How could a small helical protein grip a surface that mixed exposed aromatic and other nonpolar side chains with many acidic ones? Nonpolar groups gain from being covered, whereas charged groups pay for losing water unless they find a partner. This was the problem posed by a site on the catalytic subunit of molybdopterin synthase from Pseudomonadota.

The target sequence: MDGQPTCPLSISVRSEDFDIAAEIDRIGKNRREIGAIVTFTGLCRDEDGQLAALELEHYPGMAQAEISRMAKQALERWPLNGLTIIHRYGLIKPGENIVLVVAASRHRHAAFEAASFLMDYMKTNAPFWKREHLADGTAGGWVSSKEEDEESRKRWEEPRKSE

The starting minibinder, 70 residues long: SRRLSDEESAEYYRQAKKLLRARERERLAAVPESDEAERKRIREDSQSRLRRVMVALKNGKPEEAALALI

Predicted complex (target, then binder):
Amino acid sequence: MDGQPTCPLSISVRSEDFDIAAEIDRIGKNRREIGAIVTFTGLCRDEDGQLAALELEHYPGMAQAEISRMAKQALERWPLNGLTIIHRYGLIKPGENIVLVVAASRHRHAAFEAASFLMDYMKTNAPFWKREHLADGTAGGWVSSKEEDEESRKRWEEPRKSE
Amino acid sequence: SRRLSDEESAEYYRQAKKLLRARERERLAAVPESDEAERKRIREDSQSRLRRVMVALKNGKPEEAALALI
């Protein structure tokens, strides 16, 4: 369908890196109703030079399904004009991108809230397992989430008066 | 016995995680905060079981996922 508006929800689970600026442009292009775009980029940190690579393992269909479920909850909760989520898997080197959330809305509050909600939930609920490969050639065990990430997610389960 | 859909697998994984987190909280409540070694073993057991669920679902073996939760 030539000239049709882009789908307001775009989800990609993939191994290849992404172009942040291109994704922001795509969601906002020719969309005069958008007054705010909030973008979060998660990157692979270099833990004092000790990390050679971060390995992310997932179940492709299950990961897509869970991220889609979380995204639909955000669309029901906030009046967004567009939402893009990209999550990588495989071997990721320090400094490379891992995850992108682009939330577009008429006003900034919805975009900020949706992006924060999605990142809190993705850190704990998206079925990605990570393993660190260290510069000395050793590898850590597979882990899913940290305790502090669970606390951030739990705040979204409380009733919100302004909704 | 049968392979779950992607959506069914996602729901199963969420319920398994909820169950394992609840059991972990109960087990940790029975162990003194000073017993760091036992608390670490409890958390590692929960992580190990949840990973076994994920792998079993990915491999189309939901009966093995159920065994990880016993």

All structures, gains, losses and ties described here were computed rather than measured. Each candidate carried one or more swaps made in the incumbent, the best binder up to that point.

The starting binder used two helices. On the first, Tyr13 lay against the target's Met62 and Pro127 and hydrogen-bonded to its Trp129, while Arg14, Lys17 and Arg21 paired with target glutamates. On the second, Gln47, Leu50, Arg51 and Met54 gathered around target Trp129, and Leu57 and Lys58 rested on target Tyr59.

The first candidate changed arginine 3 to leucine, alanine 10 to tyrosine and leucine 50 to alanine. In summary, the prediction was a large setback, with no reliable placement of the binder. Arg3, in a loop, had only grazed target Tyr59, and Ala10 had sat just within reach of target Met62, Ala65 and Glu66. A ring at position 10 may have crowded that helix, and alanine at 50 may have uncovered target Trp129, but these effects could not be separated.

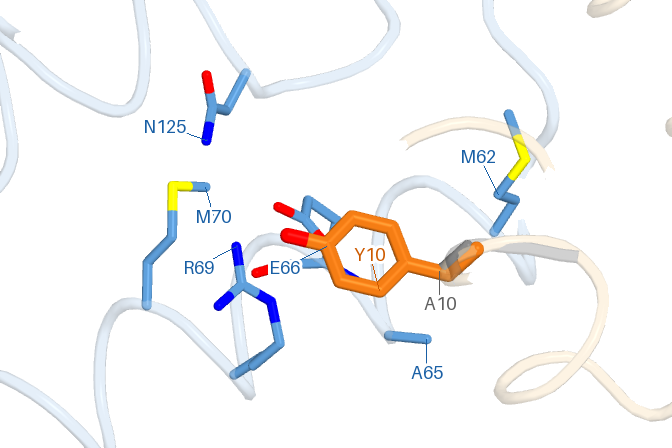
Alanine 10 to tyrosine, laid onto the earlier pose near target Met62, Ala65 and Glu66, with the old side chain gray, the new one orange and target residues blue. Each close-up shows one of several predicted models, with close polar atoms joined by dashes; the discussion ignores those that don't recur across predictions.

Next came arginine 21 to serine, glutamine 47 to glutamate and leucine 50 to tyrosine. On this prediction, the swaps would make binding much weaker. No trustworthy complex emerged. Serine could not reproduce the salt bridge from Arg21 to target Glu150, and was probably too short for its hydrogen bond to target Ser145. Glutamate lacked the amide donor with which Gln47 could bond to the backbone of target Ser144, while tyrosine added bulk beside target Trp129. Any of these might have contributed.

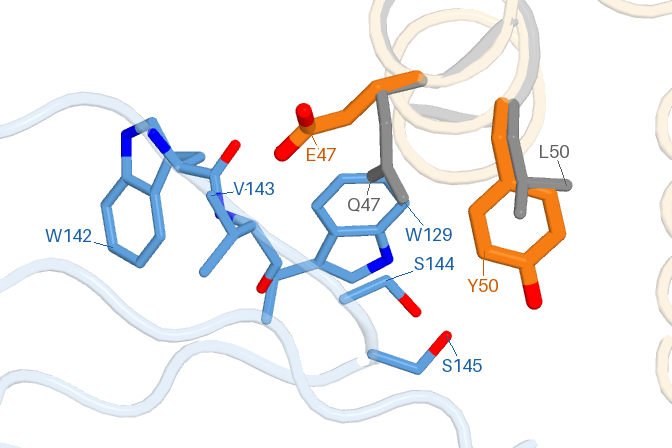
Glutamine 47 to glutamate and leucine 50 to tyrosine, laid onto the earlier pose near target Trp129, Trp142 and Ser144.

When arginine 51 to methionine was introduced into the incumbent, predicted binding held steady. Methionine gave up a salt bridge to target Glu57 but still lay against target Trp129 and Trp142. This suggested that the arginine's packing mattered more than its charge. The starting design stayed in place.

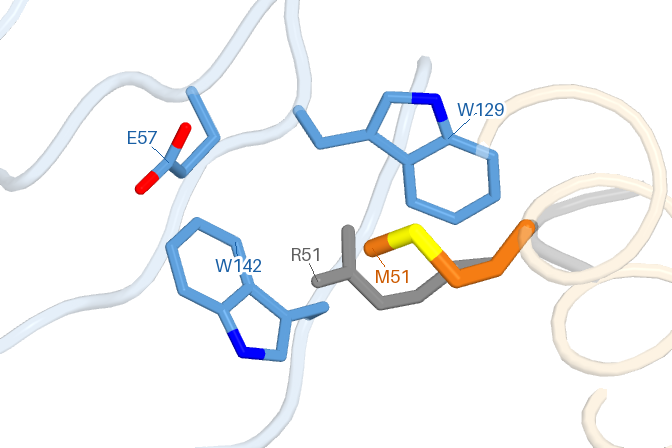
Arginine 51 to methionine beside target Glu57, Trp129 and Trp142.

The candidate changing arginine 14 to aspartate was predicted to bind far less tightly than the incumbent, and had no dependable pose. Arg14 had paired with target Glu66 and leaned on target Arg69 despite their shared charge. Aspartate might have seemed a good partner for that target arginine, but losing reach and facing the glutamate with another acid probably cost more.

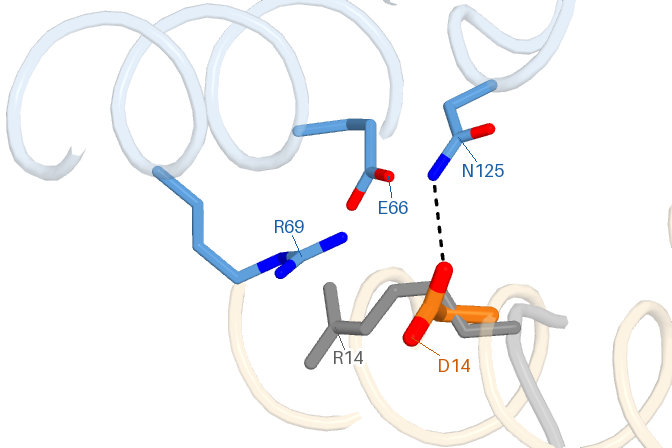
Arginine 14 to aspartate with target Glu66, Arg69 and Asn125.

Had the binder taken on leucine 57 to valine, the expected result would have been weaker binding. Leucine had rested on target Tyr59, whereas the shorter valine only brushed target Met62. Binder Ser9 also left that tyrosine, and binder Lys58 lost its bonds to target Glu57 and the His58 backbone. A new hydrogen bond from Lys17 to target Ser145 apparently did not compensate for loosening this end of the interface.

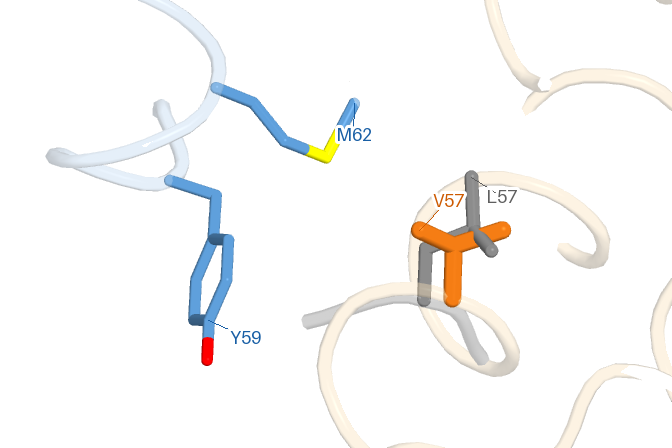
Leucine 57 to valine near target Tyr59 and Met62.

From what the model said, combining arginine 3 to glycine, aspartate 6 to leucine and lysine 58 to valine likely diminished binding. Gly3 lost a faint contact, and Leu6 sat against target Gly61 as aspartate had. Val58 still met target Tyr59 but lacked lysine's links to target Glu57 and the His58 backbone. Binder Ser9 and Leu57 both came off that tyrosine, and Lys17 lost its salt bridge to target Glu150. The missing amino group at position 58 was a plausible cause, though not an isolated one.

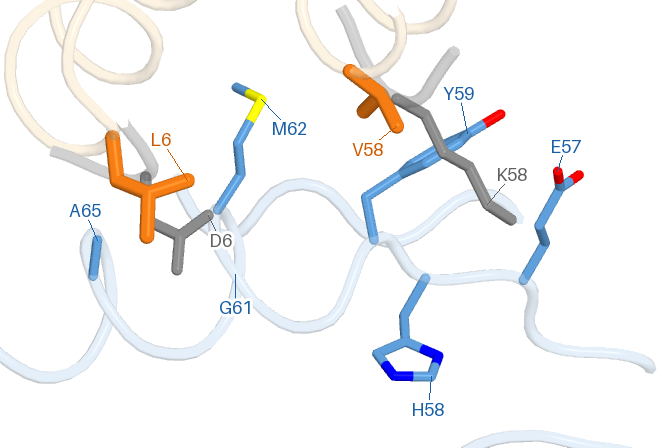
Aspartate 6 to leucine and lysine 58 to valine with target Glu57, His58, Tyr59 and Gly61.

For aspartate 6 to serine, the computed verdict was a neutral change, and the swap was not kept. Serine preserved the contact with target Gly61, although binder Ser9 slipped off target Tyr59. The negative charge at this early position in the first helix therefore seemed dispensable.

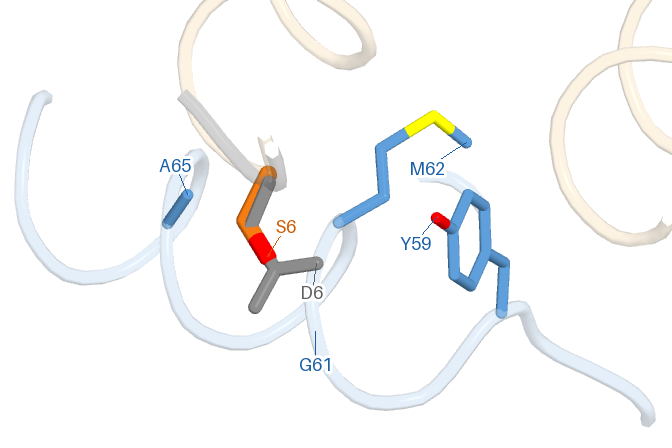
Aspartate 6 to serine near target Tyr59, Gly61 and Met62.

Alanine 10 to serine would, on the next prediction, make binding much weaker. The model could no longer place the binder with confidence. Alanine's light touches on target Met62, Ala65 and Glu66 hardly explained so large an effect. Perhaps the hydroxyl lost water without finding a partner, or serine's lower preference for helices unsettled the backbone.

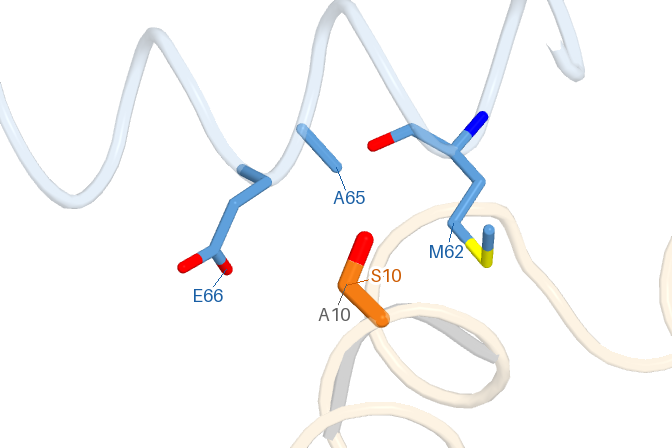
Alanine 10 to serine, laid onto the earlier pose beside target Met62, Ala65 and Glu66.

When glutamate 7 to arginine entered the incumbent, modelled binding declined sharply, and no convincing pose remained. Glu7, on the first helix, had only skimmed target Ala65. The swap reversed a charge, but the contacts did not explain the result.

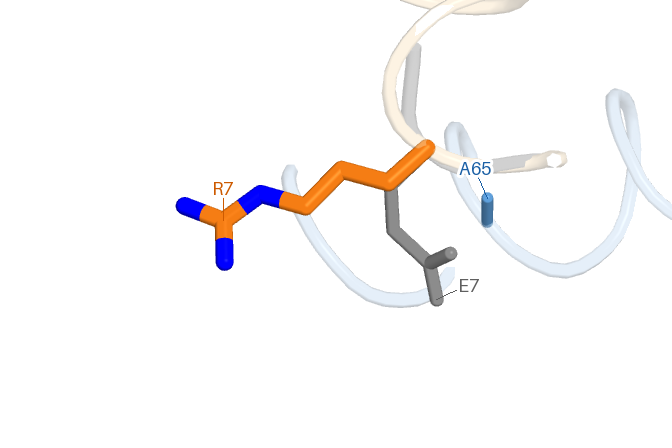
Glutamate 7 to arginine, laid onto the earlier pose near target Ala65.

The alanine 10 to histidine candidate was computed to bind far less tightly than the incumbent. Its placement was also uncertain. An imidazole ring may have been too large for the space beside target Met62, Ala65 and Glu66. Since even serine had failed there, however, the position seemed sensitive to polarity or helix preference as well as size.

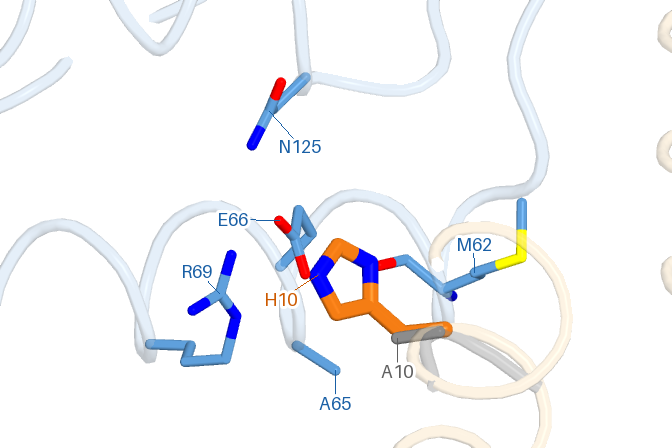
Alanine 10 to histidine, laid onto the earlier pose near target Met62, Ala65, Glu66 and Arg69.

Had the binder adopted glutamate 7 to methionine, tyrosine 13 to isoleucine and methionine 54 to histidine, the predicted result would have been a large loss of binding. The complex could not be modelled reliably. Isoleucine removed both the ring that had covered target Met62 and Pro127 and the hydroxyl available to target Trp129. Histidine put a more polar group at a position facing that tryptophan. With the sensitive Glu7 also replaced, no single swap could be blamed.

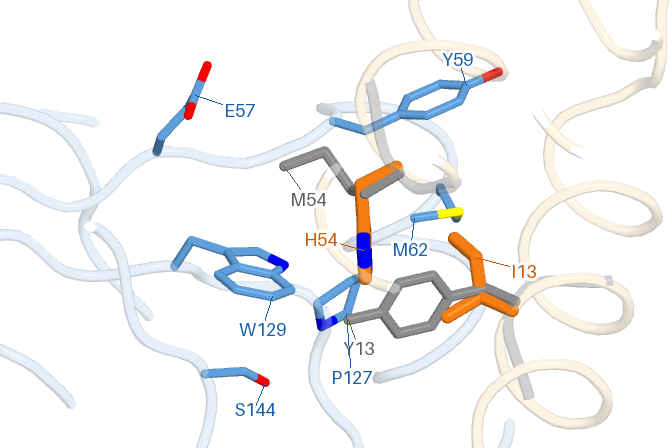
Tyrosine 13 to isoleucine and methionine 54 to histidine, laid onto the earlier pose near target Met62, Pro127 and Trp129.

According to the model, aspartate 6 to lysine, alanine 10 to arginine and tyrosine 13 to tryptophan together likely diminished binding. The binder moved to a different pose, in which none of the new residues kept a steady hold on the target. Their predecessors had faced the stretch from target Gly61 to Glu66, where three larger side chains presumably could not all fit.

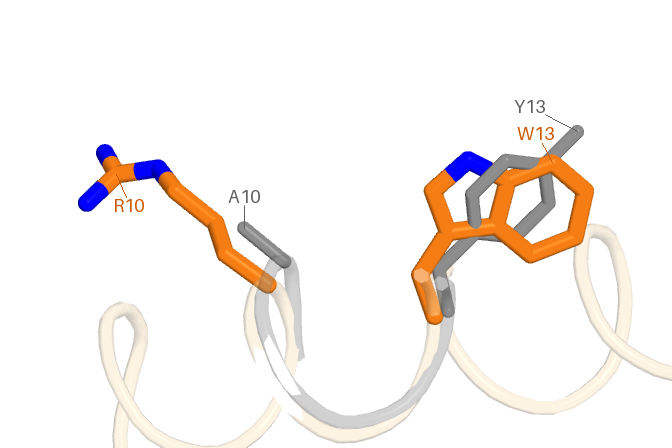
Tyrosine 13 to tryptophan and alanine 10 to arginine, with the old binder laid onto the new pose and no target residue close enough to draw.

Another candidate combined lysine 17 to methionine, alanine 22 to lysine and glutamate 24 to arginine, all on the first helix. The computed verdict was an improvement, and it became the incumbent with all three swaps. Lys17 had bonded to target Glu150 and the Thr124 backbone. Met17 instead lay against target Asn125, while binder Arg21 took up a hydrogen bond to the same threonine backbone. Lys22 made no lasting contact, and Arg24 just reached target Glu147. The new packing, or replacing an acid with a base near an acidic surface, could have helped, but neither was tested alone.

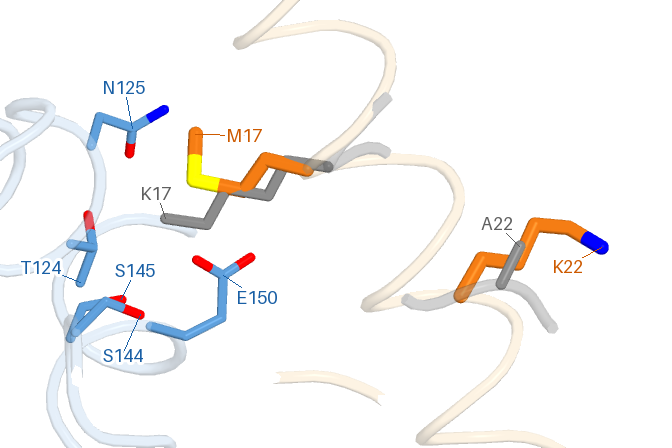
Lysine 17 to methionine and alanine 22 to lysine, with target Thr124, Asn125 and Glu150.

Serine 9 to glycine, leucine 50 to methionine and arginine 51 to tyrosine would, on this prediction, make binding much weaker. Met50 still met target Trp129, and Tyr51 lay against target Trp129 and Trp142, replacing the salt bridge to target Glu57 with a hydrogen bond and packing. Gly9, however, kept only a trace of serine's contact with target Met62 and none with Tyr59. Binder Met17 left target Asn125, and Gln47 moved its hydrogen bond from the backbone of target Ser144 to that of Trp142. Glycine may have loosened the first helix, though the contacts only partly explained so steep a fall.

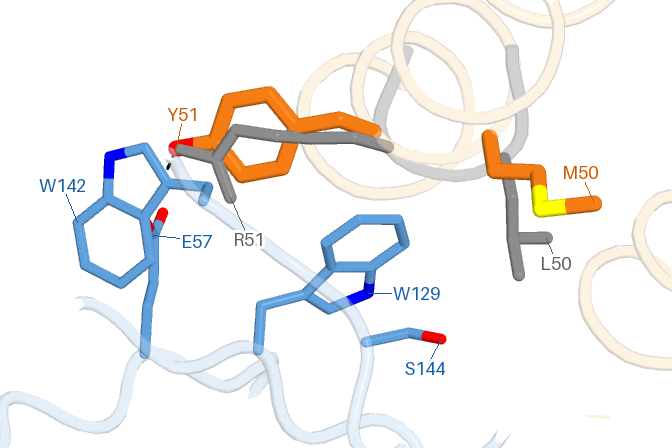
Arginine 51 to tyrosine and leucine 50 to methionine beside target Glu57, Trp129 and Trp142.

When methionine 54 to tyrosine was introduced, predicted binding improved, and the swap was carried forward. Methionine had rested only on target Trp129, whereas tyrosine also reached target Glu57, Tyr59, Met62 and Pro127. Elsewhere, Ala10 settled onto target Met62 as Ser9 withdrew, Arg21 added contacts with target Asn125 and Glu150, and Gln47 lost its hydrogen bonding to target Ser144. Here the gain belonged to a single swap. The broad ring probably filled space that methionine had left open between two target loops.

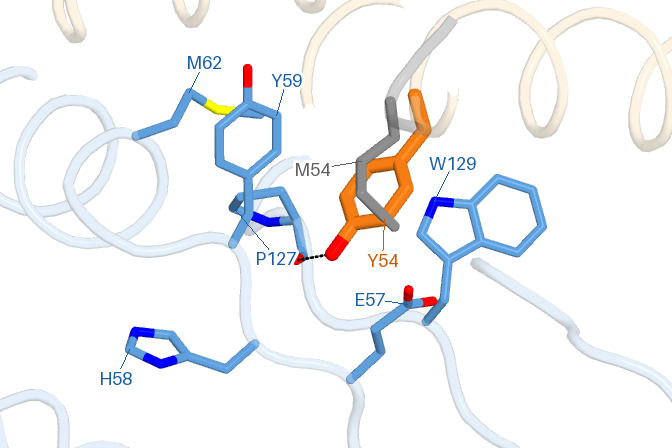
Methionine 54 to tyrosine among target Glu57, Tyr59, Met62, Pro127 and Trp129.

The candidate carrying alanine 10 to glutamate, glutamine 47 to arginine and tyrosine 54 to glutamine was expected to bind far less tightly than the new incumbent. No credible pose was found. Glutamate would have brought an acid close to target Glu66, arginine altered a residue lying on target Trp129 and Val143, and glutamine removed the newly seated ring. Each was a possible liability.

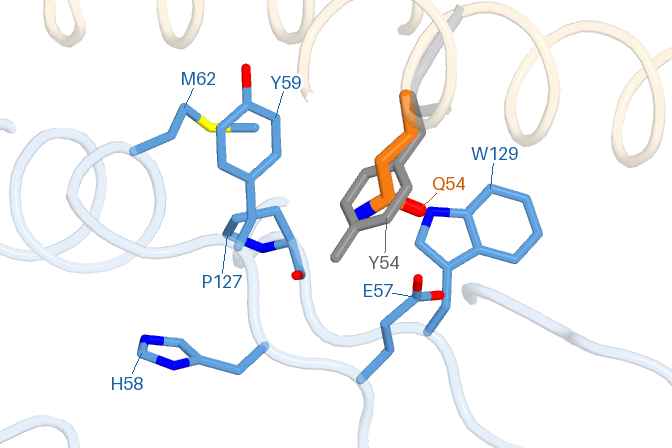
Tyrosine 54 to glutamine, laid onto the earlier pose near target Tyr59, Met62, Pro127 and Trp129.

Had the binder taken on methionine 17 to lysine, arginine 24 to alanine and tyrosine 54 to tryptophan, the modelled result would have been weaker binding. Lys17 traded packing on target Asn125 for the Thr124 backbone bond, and binder Arg21 lost its hydrogen bonds to both, gaining one to the backbone of target Ser145. Arg24 had by then formed salt bridges with target Glu147 and Glu150, which alanine abandoned. Trp54 reached target His58 and bonded to the Pro127 backbone but missed Met62. With so much changing, tryptophan itself could not be judged.

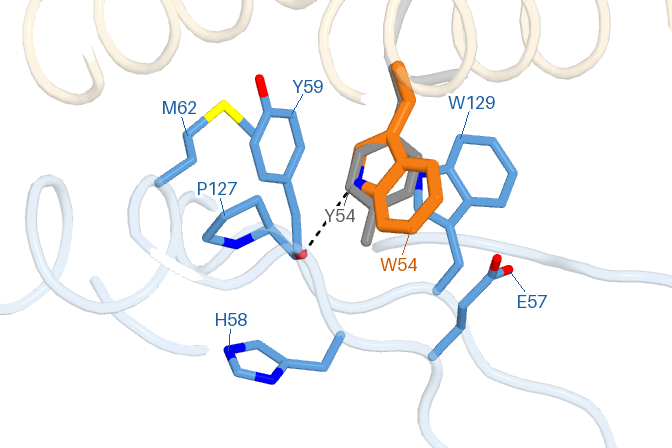
Tyrosine 54 to tryptophan among target Glu57, His58, Tyr59, Pro127 and Trp129.

From what the model said, arginine 24 to lysine likely had no effect on binding, so arginine stayed. Lysine kept the salt bridge to target Glu147 but not the one to Glu150, and binder Arg43 lost its own hold on target Glu147. A positive charge near this acidic patch seemed to matter more than the exact network of ion pairs.

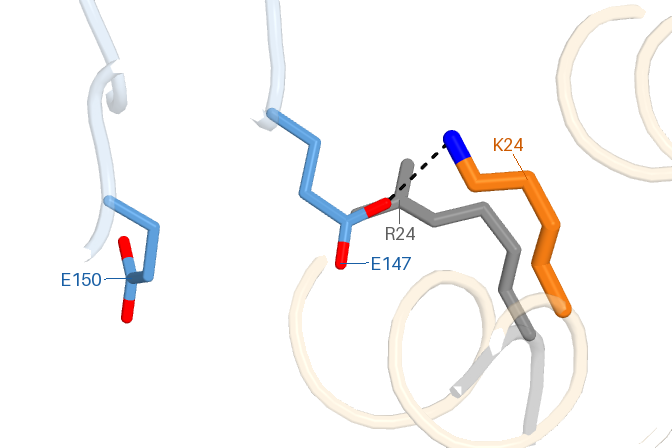
Arginine 24 to lysine near target Glu147 and Glu150.

For serine 9 to proline, the prediction amounted to a setback. Both residues only brushed target Tyr59 and Met62, so the changes lay elsewhere. Binder Ala10 lost target Glu66, Tyr54 lost target Met62, and Lys58 lost a backbone hydrogen bond with target Tyr59, although Leu57 gained contact with the target methionine. Proline, lacking the amide hydrogen that a helix uses, may have distorted the first helix and shifted the fit.

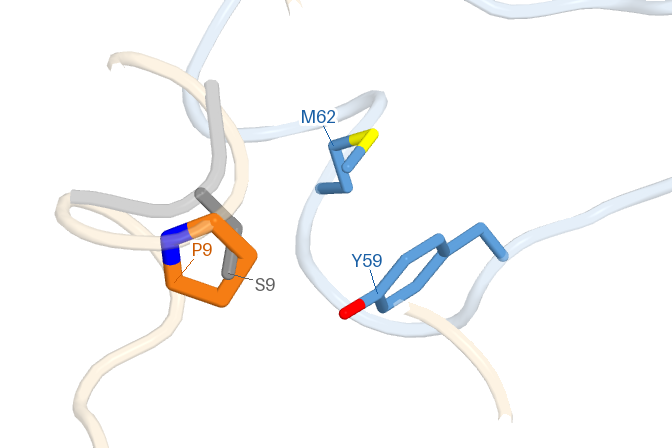
Serine 9 to proline near target Tyr59 and Met62.

The best design overall thus carried lysine 17 to methionine, alanine 22 to lysine, glutamate 24 to arginine and methionine 54 to tyrosine. It was predicted to bind far better than the start, and its interface was modelled with confidence.

Its sequence: SRRLSDEESAEYYRQAMKLLRKRRRERLAAVPESDEAERKRIREDSQSRLRRVYVALKNGKPEEAALALI

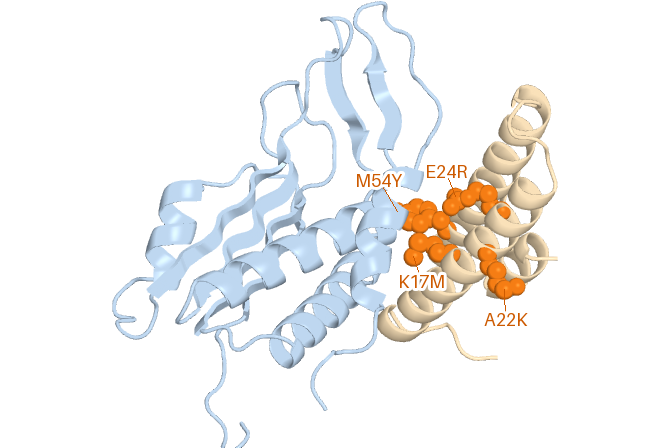
The whole final complex, with the target pale blue, the binder pale orange and the side chains that differ from the start as orange spheres.

Taken together, the predictions favored an aromatic center with positive charges around it. Binder Tyr54, the only swap to help on its own, joined Tyr13 over the target's Met62, Pro127 and Trp129. Gln47, Leu50 and a long side chain at 51, either arginine or methionine, completed the cover of that tryptophan, while leucine at 57 reached target Tyr59 better than valine did. Around this center, the favored binder set Arg14 against target Glu66, Lys58 against target Glu57, and Arg21 and a basic residue at 24 against target Glu150 and Glu147, with Met17 resting on target Asn125.

The predictions also favored leaving the first helix compact and regular where it approached the target, with alanine at 10 and glutamate at 7, although position 6 accepted serine. They argued against larger or more polar residues at 10, proline at 9, charge reversal at 7 or 14, and shortening the side chains that covered the target's aromatic rings.